User: The target is the UPF0102 protein DCR65_00525 from Gammaproteobacteria: MTRHVEPPAPPADQRHARGRAAEQAALTAAESAGFSLVARNYRCRRGEIDLILTDQGVLVFVEVRYRSHPAFGDGAASITATKRRRIIAAATHFLGTCYRRTLPPCRFDVVSVSPPNYRVDWIRNAFGLDF

The starting antibody Fv, numbered sequentially along each chain, is: VH: QVQLVQSGAEVKKPGSSVKVSCKASGGTLSDYYIHWVRQAPGQGLEWMGGINPEEGITDYNQRFKGRVTITADESTSTAYMELSSLRSEDTAVYYCARSLILFWVIGPIDYWGQGTLVTVSS VL: DIVMTQTPLSLSVTPGQPASISCRSSQSLPEIFGSIILHWYLQKPGQSPQLLIYFASKRASGVPDRFSGSGSGTDFTLKISRVEAEDVGVYYCMQQQQNPSTFGQGTKLEIK

Here is the predicted structure of the unmutated complex.
């Protein structure tokens, strides 16, 4: 009987290197698909977002996640409410700073990056605002 | 229960100014974006501007270009709208109204004050 | 400025019958994080406006389920499945995506 066991977390310095590599893989995939980079690692007091891109005039706010196994951490459904609030805070701070008069079309995407070779799984419109 | 209570009706002469107050009760003013919307007799609604009191940031409808000043006093939970150089066509009911702010995104107007009639006549 | 155009401007409805109000924007209203910033208000006679529908299709708290909103792009619709006497008043659509925020001209609903 074979069980699937989640592997142990890698050391902290290795996780930071994998995180940077995962973001680069996501950005490379996005640029190949015709997206343009606006900002990386945008932060405000209340939150942060990994990538801000444009896709044919649409602002795309991207959270990038590295998964040790493709079967774990499924897309938008696996992002905690706390994490979504931090992403929303950063995105809306960016909009409030750069887009006072007219709100542009925009969305939240989630990118899962996994072995082997930093395979990219892109989920469009992964979540919205909670009012 | 949060309420927005506005100052009383005013009669003004052309060329003068009016300042309408809007006092919030049951919460702090800084949780909300405060809008000002007017309605001339028998007419529709016209957005004039608004303020995020926590940030001190105001937005104005350019149609009123320099005649409208919107302020807030957080210590008294009161917002103000001043309209200067009054004309007869400024006769209207002036509403304050609120939206919840989700960070920097302004939500729908979910509560309106009772309105303040301002009459401009010679 | 985004012009919001409502049709009809006036409507007279027999109680229990449906009503439909159209709101058309002069520019397409894009999705902002999956939502369209388009709202519907009712101003009953002698009262301040009150929120009915926000983000094109979401009912505000306390609003009966006979009210529904739909639409995208430039075309938005408010529907009342069965009109009641308390539904009389003037209905306004509002966009809040671009400064200045703008309202439609209003649709007066009366009971036959």
């Amino acid at each position: 009987m074979t069980r699937h066991v989640e592997p142990p977390a890698p050391p902290a310095d290795q996780r930071h290197a994998r995180g940077r590599a995962a973001e680069q893989a996501a950005l490379t995939a996005a640029e190949s698909a015709g997206f343009s980079l606006v900002a990386r690692n945008y932060r405000c007091r209340r939150g942060e977002i990994d990538l801000i891109l444009t896709d044919q005039g649409v602002l795309v706010f991207v959270e990038v996640r590295y998964r040790s196994h493709p079967a774990f951490g499924d897309g938008a459904a696996s992002i905690t409410a706390t994490k979504r609030r931090r992403i929303i805070a950063a995105a809306t701070h960016f909009l409030g700073t750069c887009y006072r008069r007219t709100l542009p079309p925009c969305r939240f995407d989630v990118v899962s990056v996994s072995p082997p070779n930093y395979r990219v799984d892109w989920i469009r419109n992964a979540f919205g605002l909670d009012f | 229960q949060v309420q927005l209570v506005q100052s009383g009706a005013e009669v003004k002469k052309p060329g003068s100014s009016v300042k309408v107050s809007c006092k919030a009760s049951g919460g702090t003013l800084s949780d909300y974006y405060i809008h000002w919307v007017r309605q001339a007799p028998g007419q529709g609604l016209e957005w004039m501007g608004g303020i995020n009191p926590e940030e001190g940031i105001t937005d104005y409808n350019q149609r009123f270009k320099g005649r409208v000043t919107i302020t807030a006093d957080e210590s008294t939970s009161t917002a103000y709208m001043e309209l200067s150089s009054l004309r007869s066509e400024d006769t209207a009911v002036y509403y304050c109204a609120r939206s919840l702010i989700l960070f920097w995104v302004i939500g729908p107007i979910d509560y309106w004050g009772q309105g303040t009639l301002v009459t401009v006549s010679s | 400025d985004i012009v919001m155009t409502q049709t009809p401007l006036s409507l007279s409805v027999t109680p229990g019958q449906p009503a439909s109000i159209s709101c058309r924007s002069s520019q397409s209203l894009p999705e902002i994080f999956g939502s369209i910033i388009l709202h519907w208000y009712l101003q009953k006679p002698g009262q301040s406006p009150q929120l009915l529908i926000y983000f094109a299709s979401k009912r505000a708290s306390g609003v009966p389920d006979r009210f529904s909103g739909s639409g995208s792009g430039t075309d938005f619709t408010l529907k009342i499945s069965r009109v009641e006497a308390e539904d009389v008043g003037v209905y306004y659509c509002m966009q809040q995506q671009q400064n200045p925020s703008t309202f439609g001209q209003g649709t007066k609903l009366e009971i036959k």

Advisor: Every structure and effect on binding here is a computational prediction, not a measurement.

User: What does VL p.Gln98Asn do in CDR-L3?

Advisor: It is predicted to be neutral, so the starting design remains the template, the best so far. The shorter amide still touches target Thr102, although neighboring VL Gln97 loses a hydrogen bond to the backbone of target Leu103.

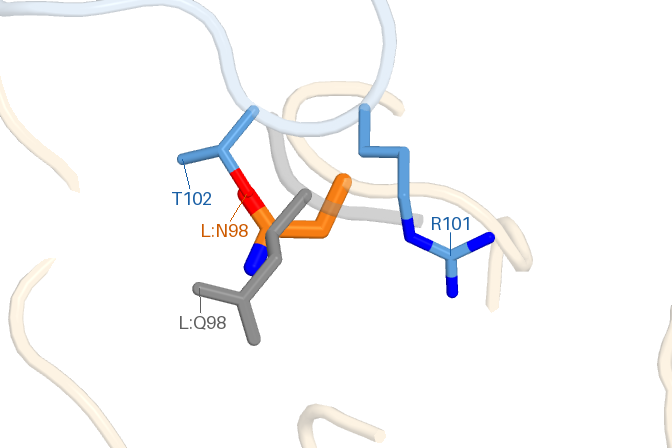
VL p.Gln98Asn near target Arg101 and Thr102, with the old side chain gray, the new one orange and target residues blue. The close-ups each come from a single predicted structure, whose polar contacts are dashed; the text counts only contacts that most of the models share.

User: And VL p.Phe33Thr, in CDR-L1?

Advisor: The modelled interface deteriorates sharply. Phenylalanine nestles among target Phe61, Ala91, Leu95, Cys106, Arg107, Phe108 and Leu129, and bonds backbone to backbone with Cys106. The variant has no reliable placement, perhaps because small, polar threonine cannot fill this largely hydrophobic pocket.

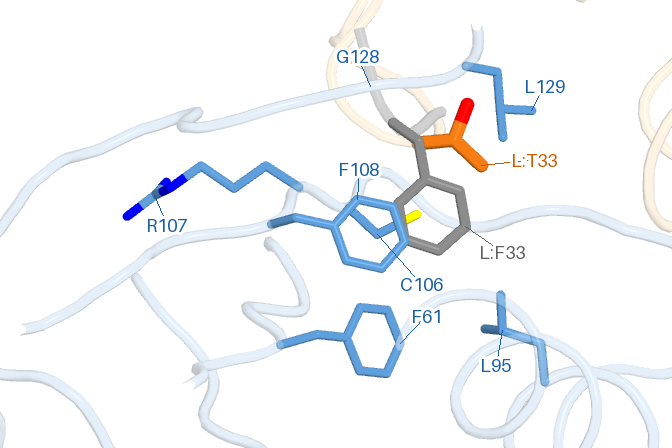
VL p.Phe33Thr with target Phe61, Leu95 and Phe108.

User: What about VL p.Phe33Ile?

Advisor: It is predicted to be strongly deleterious. The binding geometry becomes uncertain even though isoleucine is nonpolar, suggesting that hydrophobicity alone is insufficient.

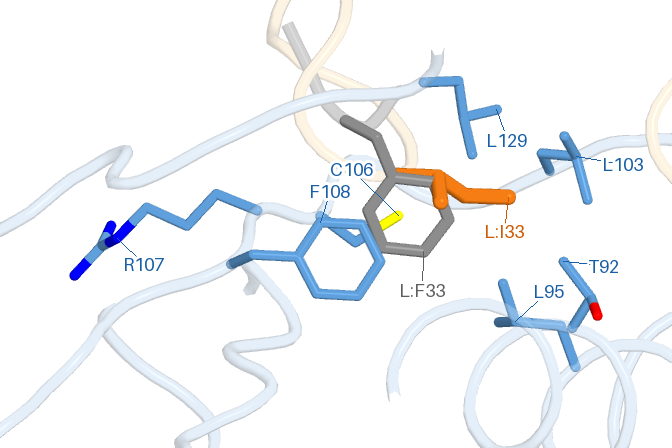
VL p.Phe33Ile with target Leu95, Cys106 and Leu129.

User: Suppose VH p.Val105Phe, in CDR-H3, accompanies VL p.Phe33Tyr?

Advisor: The pair is computed to be highly unfavorable. The template's valine rests against target Thr92, Leu129 and Phe131, but the variant cannot be placed with confidence. Either extra bulk there or a hydroxyl in the VL Phe33 pocket could be responsible.

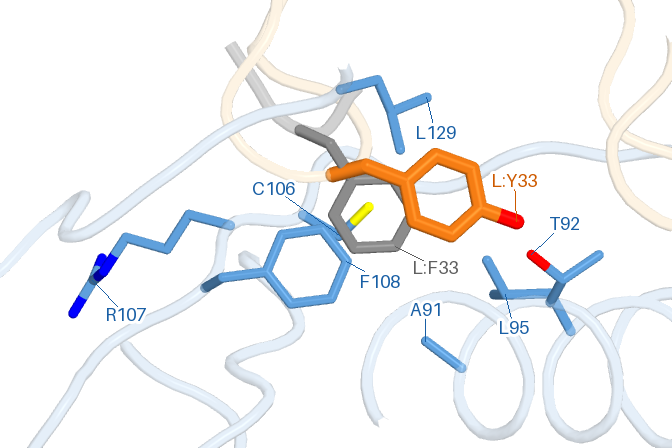
VL p.Phe33Tyr with target Ala91, Leu95 and Phe108.

User: How does VL p.Phe33Val fare?

Advisor: It is predicted to destabilize the complex greatly. No dependable arrangement emerges, and valine probably lacks the ring's reach and broad, flat surface.

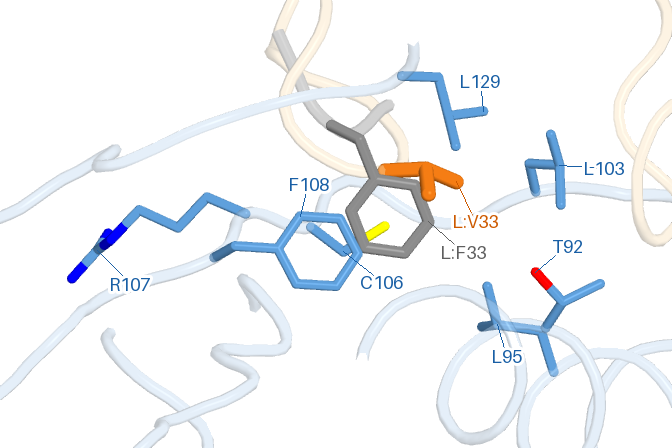
VL p.Phe33Val with target Leu95, Cys106 and Phe108.

User: What happens with VH p.Phe103Tyr, in CDR-H3?

Advisor: The modelled interface holds about level, and the template stays. The ring keeps target Arg46 and Ala89 while exchanging Ile88 for Thr92 and His93 along the helix. Elsewhere, CDR-L3 loses backbone hydrogen bonds with target Arg101 and Leu103.

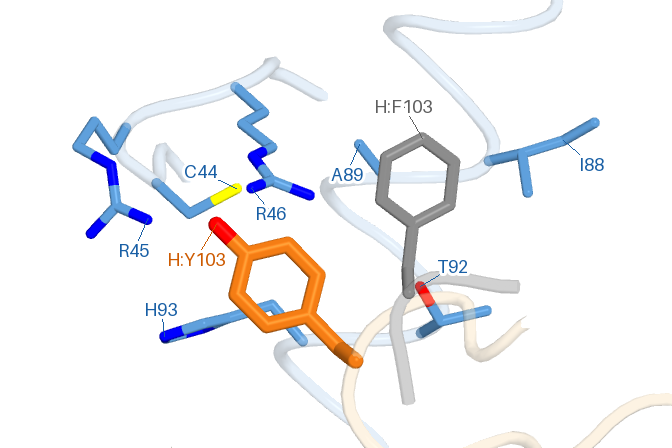
VH p.Phe103Tyr with target Arg46, Ala89 and His93.

User: And next door, VH p.Leu102His?

Advisor: This swap is computed to be neutral and is not kept. Leucine lies against target Leu129 and Phe131, whereas histidine meets Ile88 and Phe131 and hydrogen-bonds to the Asp130 backbone. Nearby CDR-H3 contacts rearrange, so gains and losses may cancel.

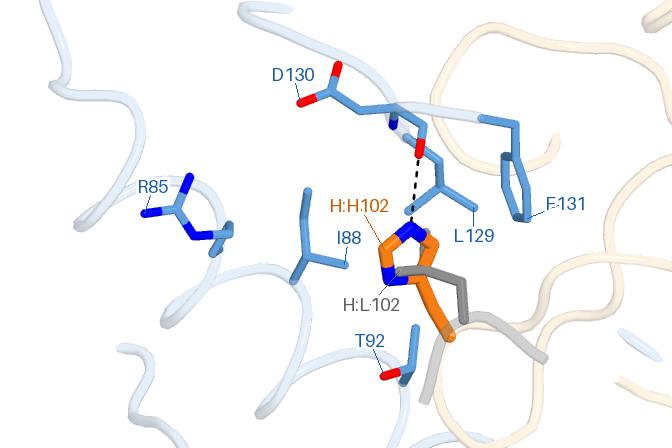
VH p.Leu102His with target Ile88, Asp130 and Phe131.

User: What does VL p.Ile32Gln do in CDR-L1?

Advisor: It is predicted to be severely deleterious. Isoleucine covers target Leu103 and Cys106, and with glutamine the antibody has no trustworthy position. A polar amide seems poorly suited to that nonpolar patch.

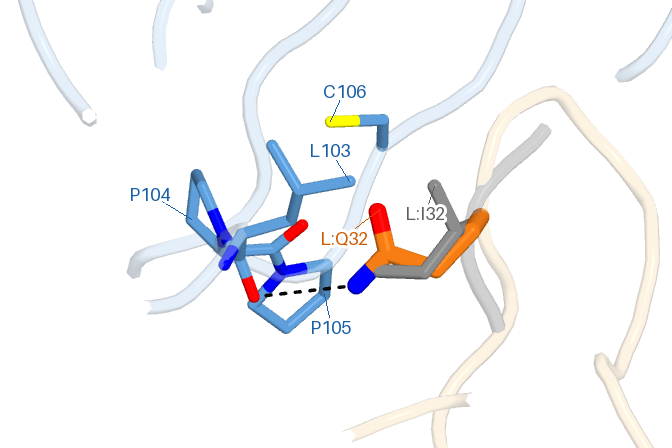
VL p.Ile32Gln with target Leu103, Pro105 and Cys106.

User: How about VL p.Gly34Asn with VL p.Ile37Tyr, in the same loop?

Advisor: The modelled interface improves, and this becomes the template. Glycine only grazes target Cys106, while asparagine rests against Asn125. At VL 37, isoleucine brushes target Leu103, and tyrosine also skims Leu129 and Phe131. VH Leu102 gains target Ile88. Broader coverage may help, but neither swap can be credited alone.

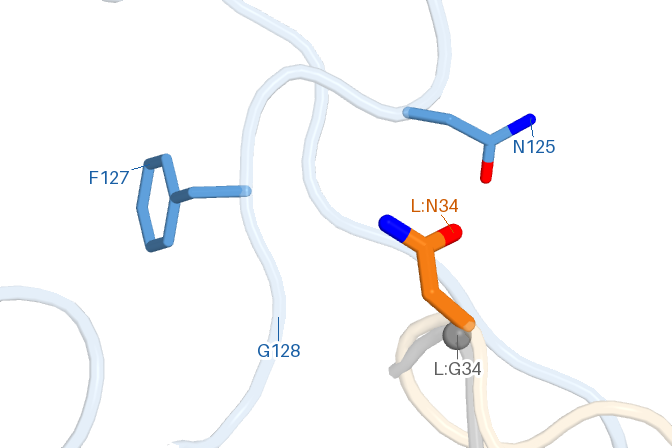
VL p.Gly34Asn with target Asn125, Phe127 and Gly128.

User: What about VH p.Trp104Tyr, in CDR-H3?

Advisor: It is predicted to be beneficial and joins the template. Both rings lie on Thr92 and His93 of the target helix, so the contacts do not explain the gain.

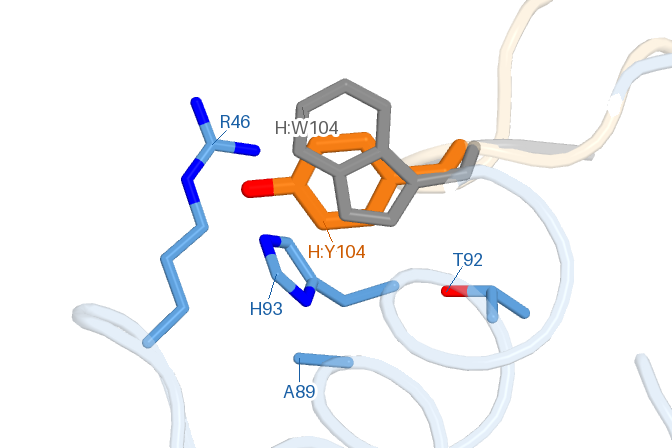
VH p.Trp104Tyr with target Thr92 and His93.

User: On this template, what does VL p.Phe33Ser do?

Advisor: The step is computed to be very unfavorable. No convincing binding mode remains, presumably because serine leaves the pocket around target Phe61, Leu95 and Phe108 unfilled.

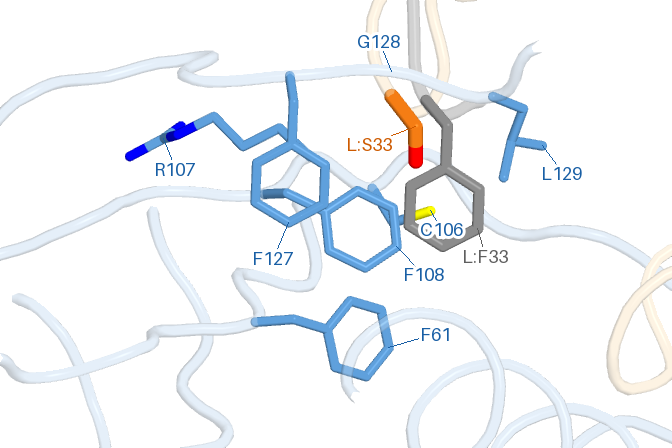
VL p.Phe33Ser with target Phe61, Cys106 and Phe108.

User: And VH p.Phe103Asp with VH p.Gly107Phe, both in CDR-H3?

Advisor: Together they are predicted to destabilize the complex severely. In the template, VH Phe103 touches target Arg46, Arg85, Ile88 and Ala89, and the glycine just reaches Phe131. The variant's placement is unreliable. Removing one ring may cost packing, or adding the other may crowd the loop.

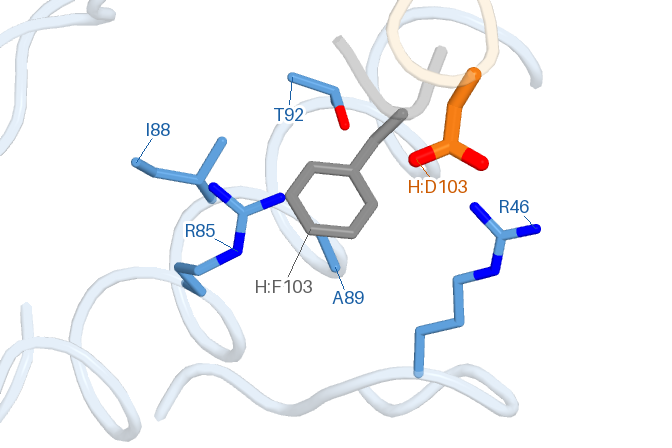
VH p.Phe103Asp, laid onto the earlier design's pose, with target Arg46, Arg85 and Ile88.

User: What follows from VL p.Phe33Asp plus VL p.Asn99Trp?

Advisor: The modelled interface deteriorates greatly. The template's asparagine, in CDR-L3, touches target Arg101, but the new contacts are uncertain. Putting a charge in the VL Phe33 pocket is a plausible cause, though tryptophan's share is unknown.

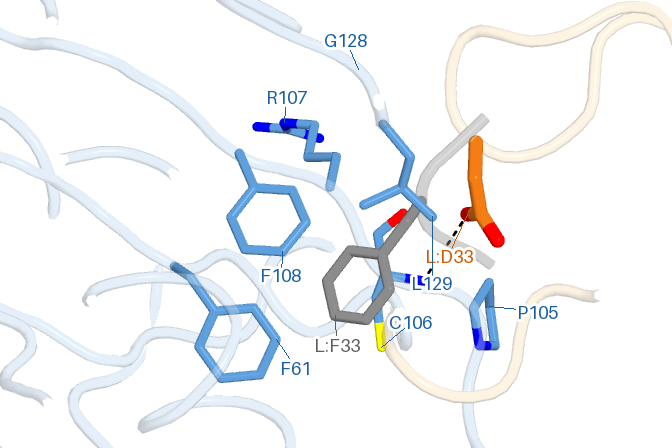
VL p.Phe33Asp with target Phe61, Phe108 and Leu129.

User: And VL p.Asn99Leu alone?

Advisor: It is predicted to stabilize the complex and is carried forward. Leucine keeps the contact with target Arg101 and regains backbone hydrogen bonds to it that the starting design also has. VL Gln98 adds a hydrogen bond to target Thr102. Leucine's side chain cannot make such bonds, so it may help by positioning the loop.

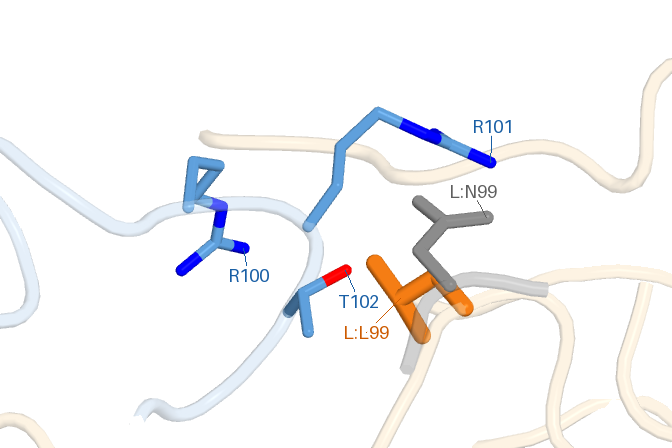
VL p.Asn99Leu with target Arg100, Arg101 and Thr102.

User: What about VH p.Val105Gly with VL p.Glu31Ala?

Advisor: This pair is computed to be strongly unfavorable. In the template, valine touches target Thr92, and the CDR-L1 glutamate pairs its backbone with that of target Cys106. Neither replacement holds a consistent contact, and the antibody shifts, with VH Asp31 forming a salt bridge to target Arg46. Glycine may loosen CDR-H3, but the swaps are not tested separately.

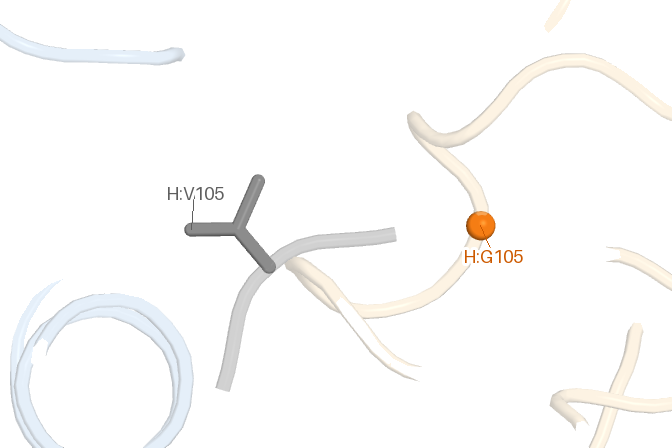
VH p.Val105Gly, with the old binder laid onto the new pose.

User: How does VH p.Leu102Asp compare?

Advisor: It is predicted to be neutral, leaving the template unchanged. Aspartate keeps target Leu129 and Phe131, loses Ile88, and gains a salt bridge with Arg85 and a hydrogen bond to the Asp130 backbone. Repulsion from that same target aspartate may offset the gains.

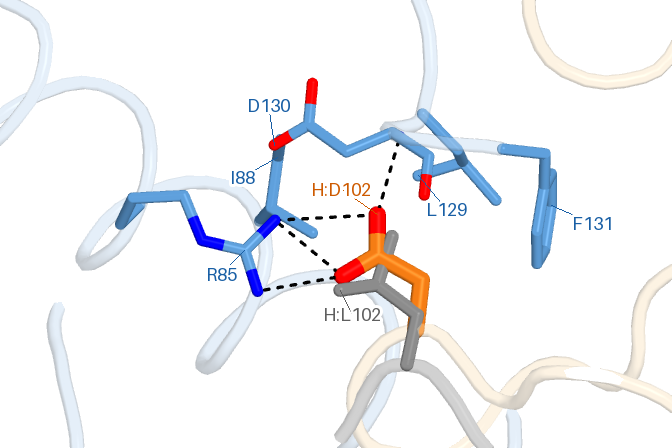
VH p.Leu102Asp with target Arg85, Asp130 and Phe131.

User: And VH p.Leu102Gly with VH p.Tyr104Phe?

Advisor: The modelled interface deteriorates steeply. Leucine's contacts with target Ile88, Leu129 and Phe131 give way to a glancing touch on Thr92. Tyrosine lies against target Thr92 and His93, its backbone hydrogen-bonded to Thr92, whereas phenylalanine finds no lasting partner. Lost packing and added flexibility may contribute, but neither swap is isolated.

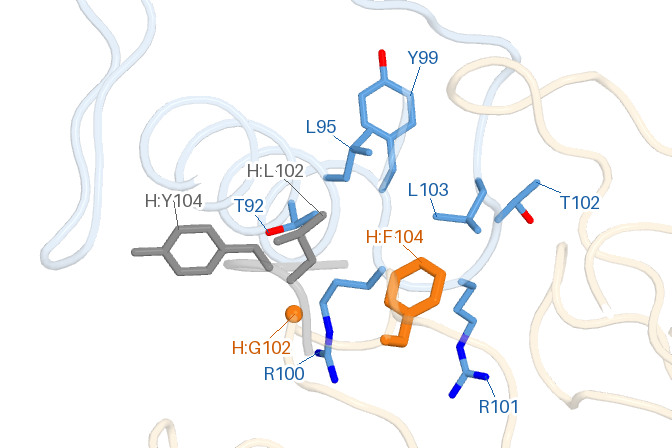
VH p.Leu102Gly and VH p.Tyr104Phe, with the old binder laid onto the new pose, near target Thr92, Leu95 and Arg100.

User: Which design ranks highest overall?

Advisor: The template carrying VH p.Trp104Tyr and VL p.Gly34Asn, p.Ile37Tyr and p.Asn99Leu is computed to be far more favorable than the start, with a confidently predicted interface: VH: QVQLVQSGAEVKKPGSSVKVSCKASGGTLSDYYIHWVRQAPGQGLEWMGGINPEEGITDYNQRFKGRVTITADESTSTAYMELSSLRSEDTAVYYCARSLILFYVIGPIDYWGQGTLVTVSS VL: DIVMTQTPLSLSVTPGQPASISCRSSQSLPEIFNSIYLHWYLQKPGQSPQLLIYFASKRASGVPDRFSGSGSGTDFTLKISRVEAEDVGVYYCMQQQQLPSTFGQGTKLEIK

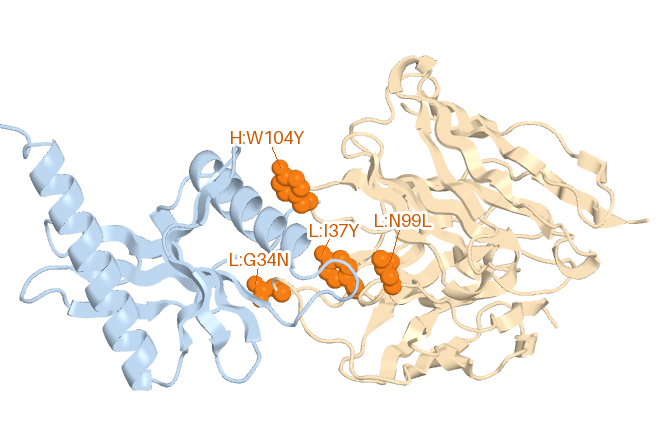
The final complex, with the target pale blue, the binder pale orange and side chains that differ from the start as orange spheres.

User: What does this target want from a binder?

Advisor: The predictions most clearly favor phenylalanine at VL 33, in the pocket lined by target Phe61, Leu95 and Phe108, beside nonpolar isoleucine at VL 32. Backbone hydrogen bonds tie CDR-L1 to target Cys106 and CDR-L3 to target Arg101 and Leu103. Leucine is preferred to asparagine at VL 99, and VL Asn34 and Tyr37 are favored as a pair.

Against the target helix, the predictions favor aromatic CDR-H3 residues: phenylalanine or tyrosine at VH 103, and tyrosine over tryptophan at VH 104. VH 102 is more tolerant, accepting leucine, histidine or aspartate. They argue against small or aliphatic residues at VL 33 and glutamine at VL 32. On the weaker evidence of paired swaps, they also discourage glycine at VH 102 or 105, aspartate at VH 103, and phenylalanine at VH 105 or 107.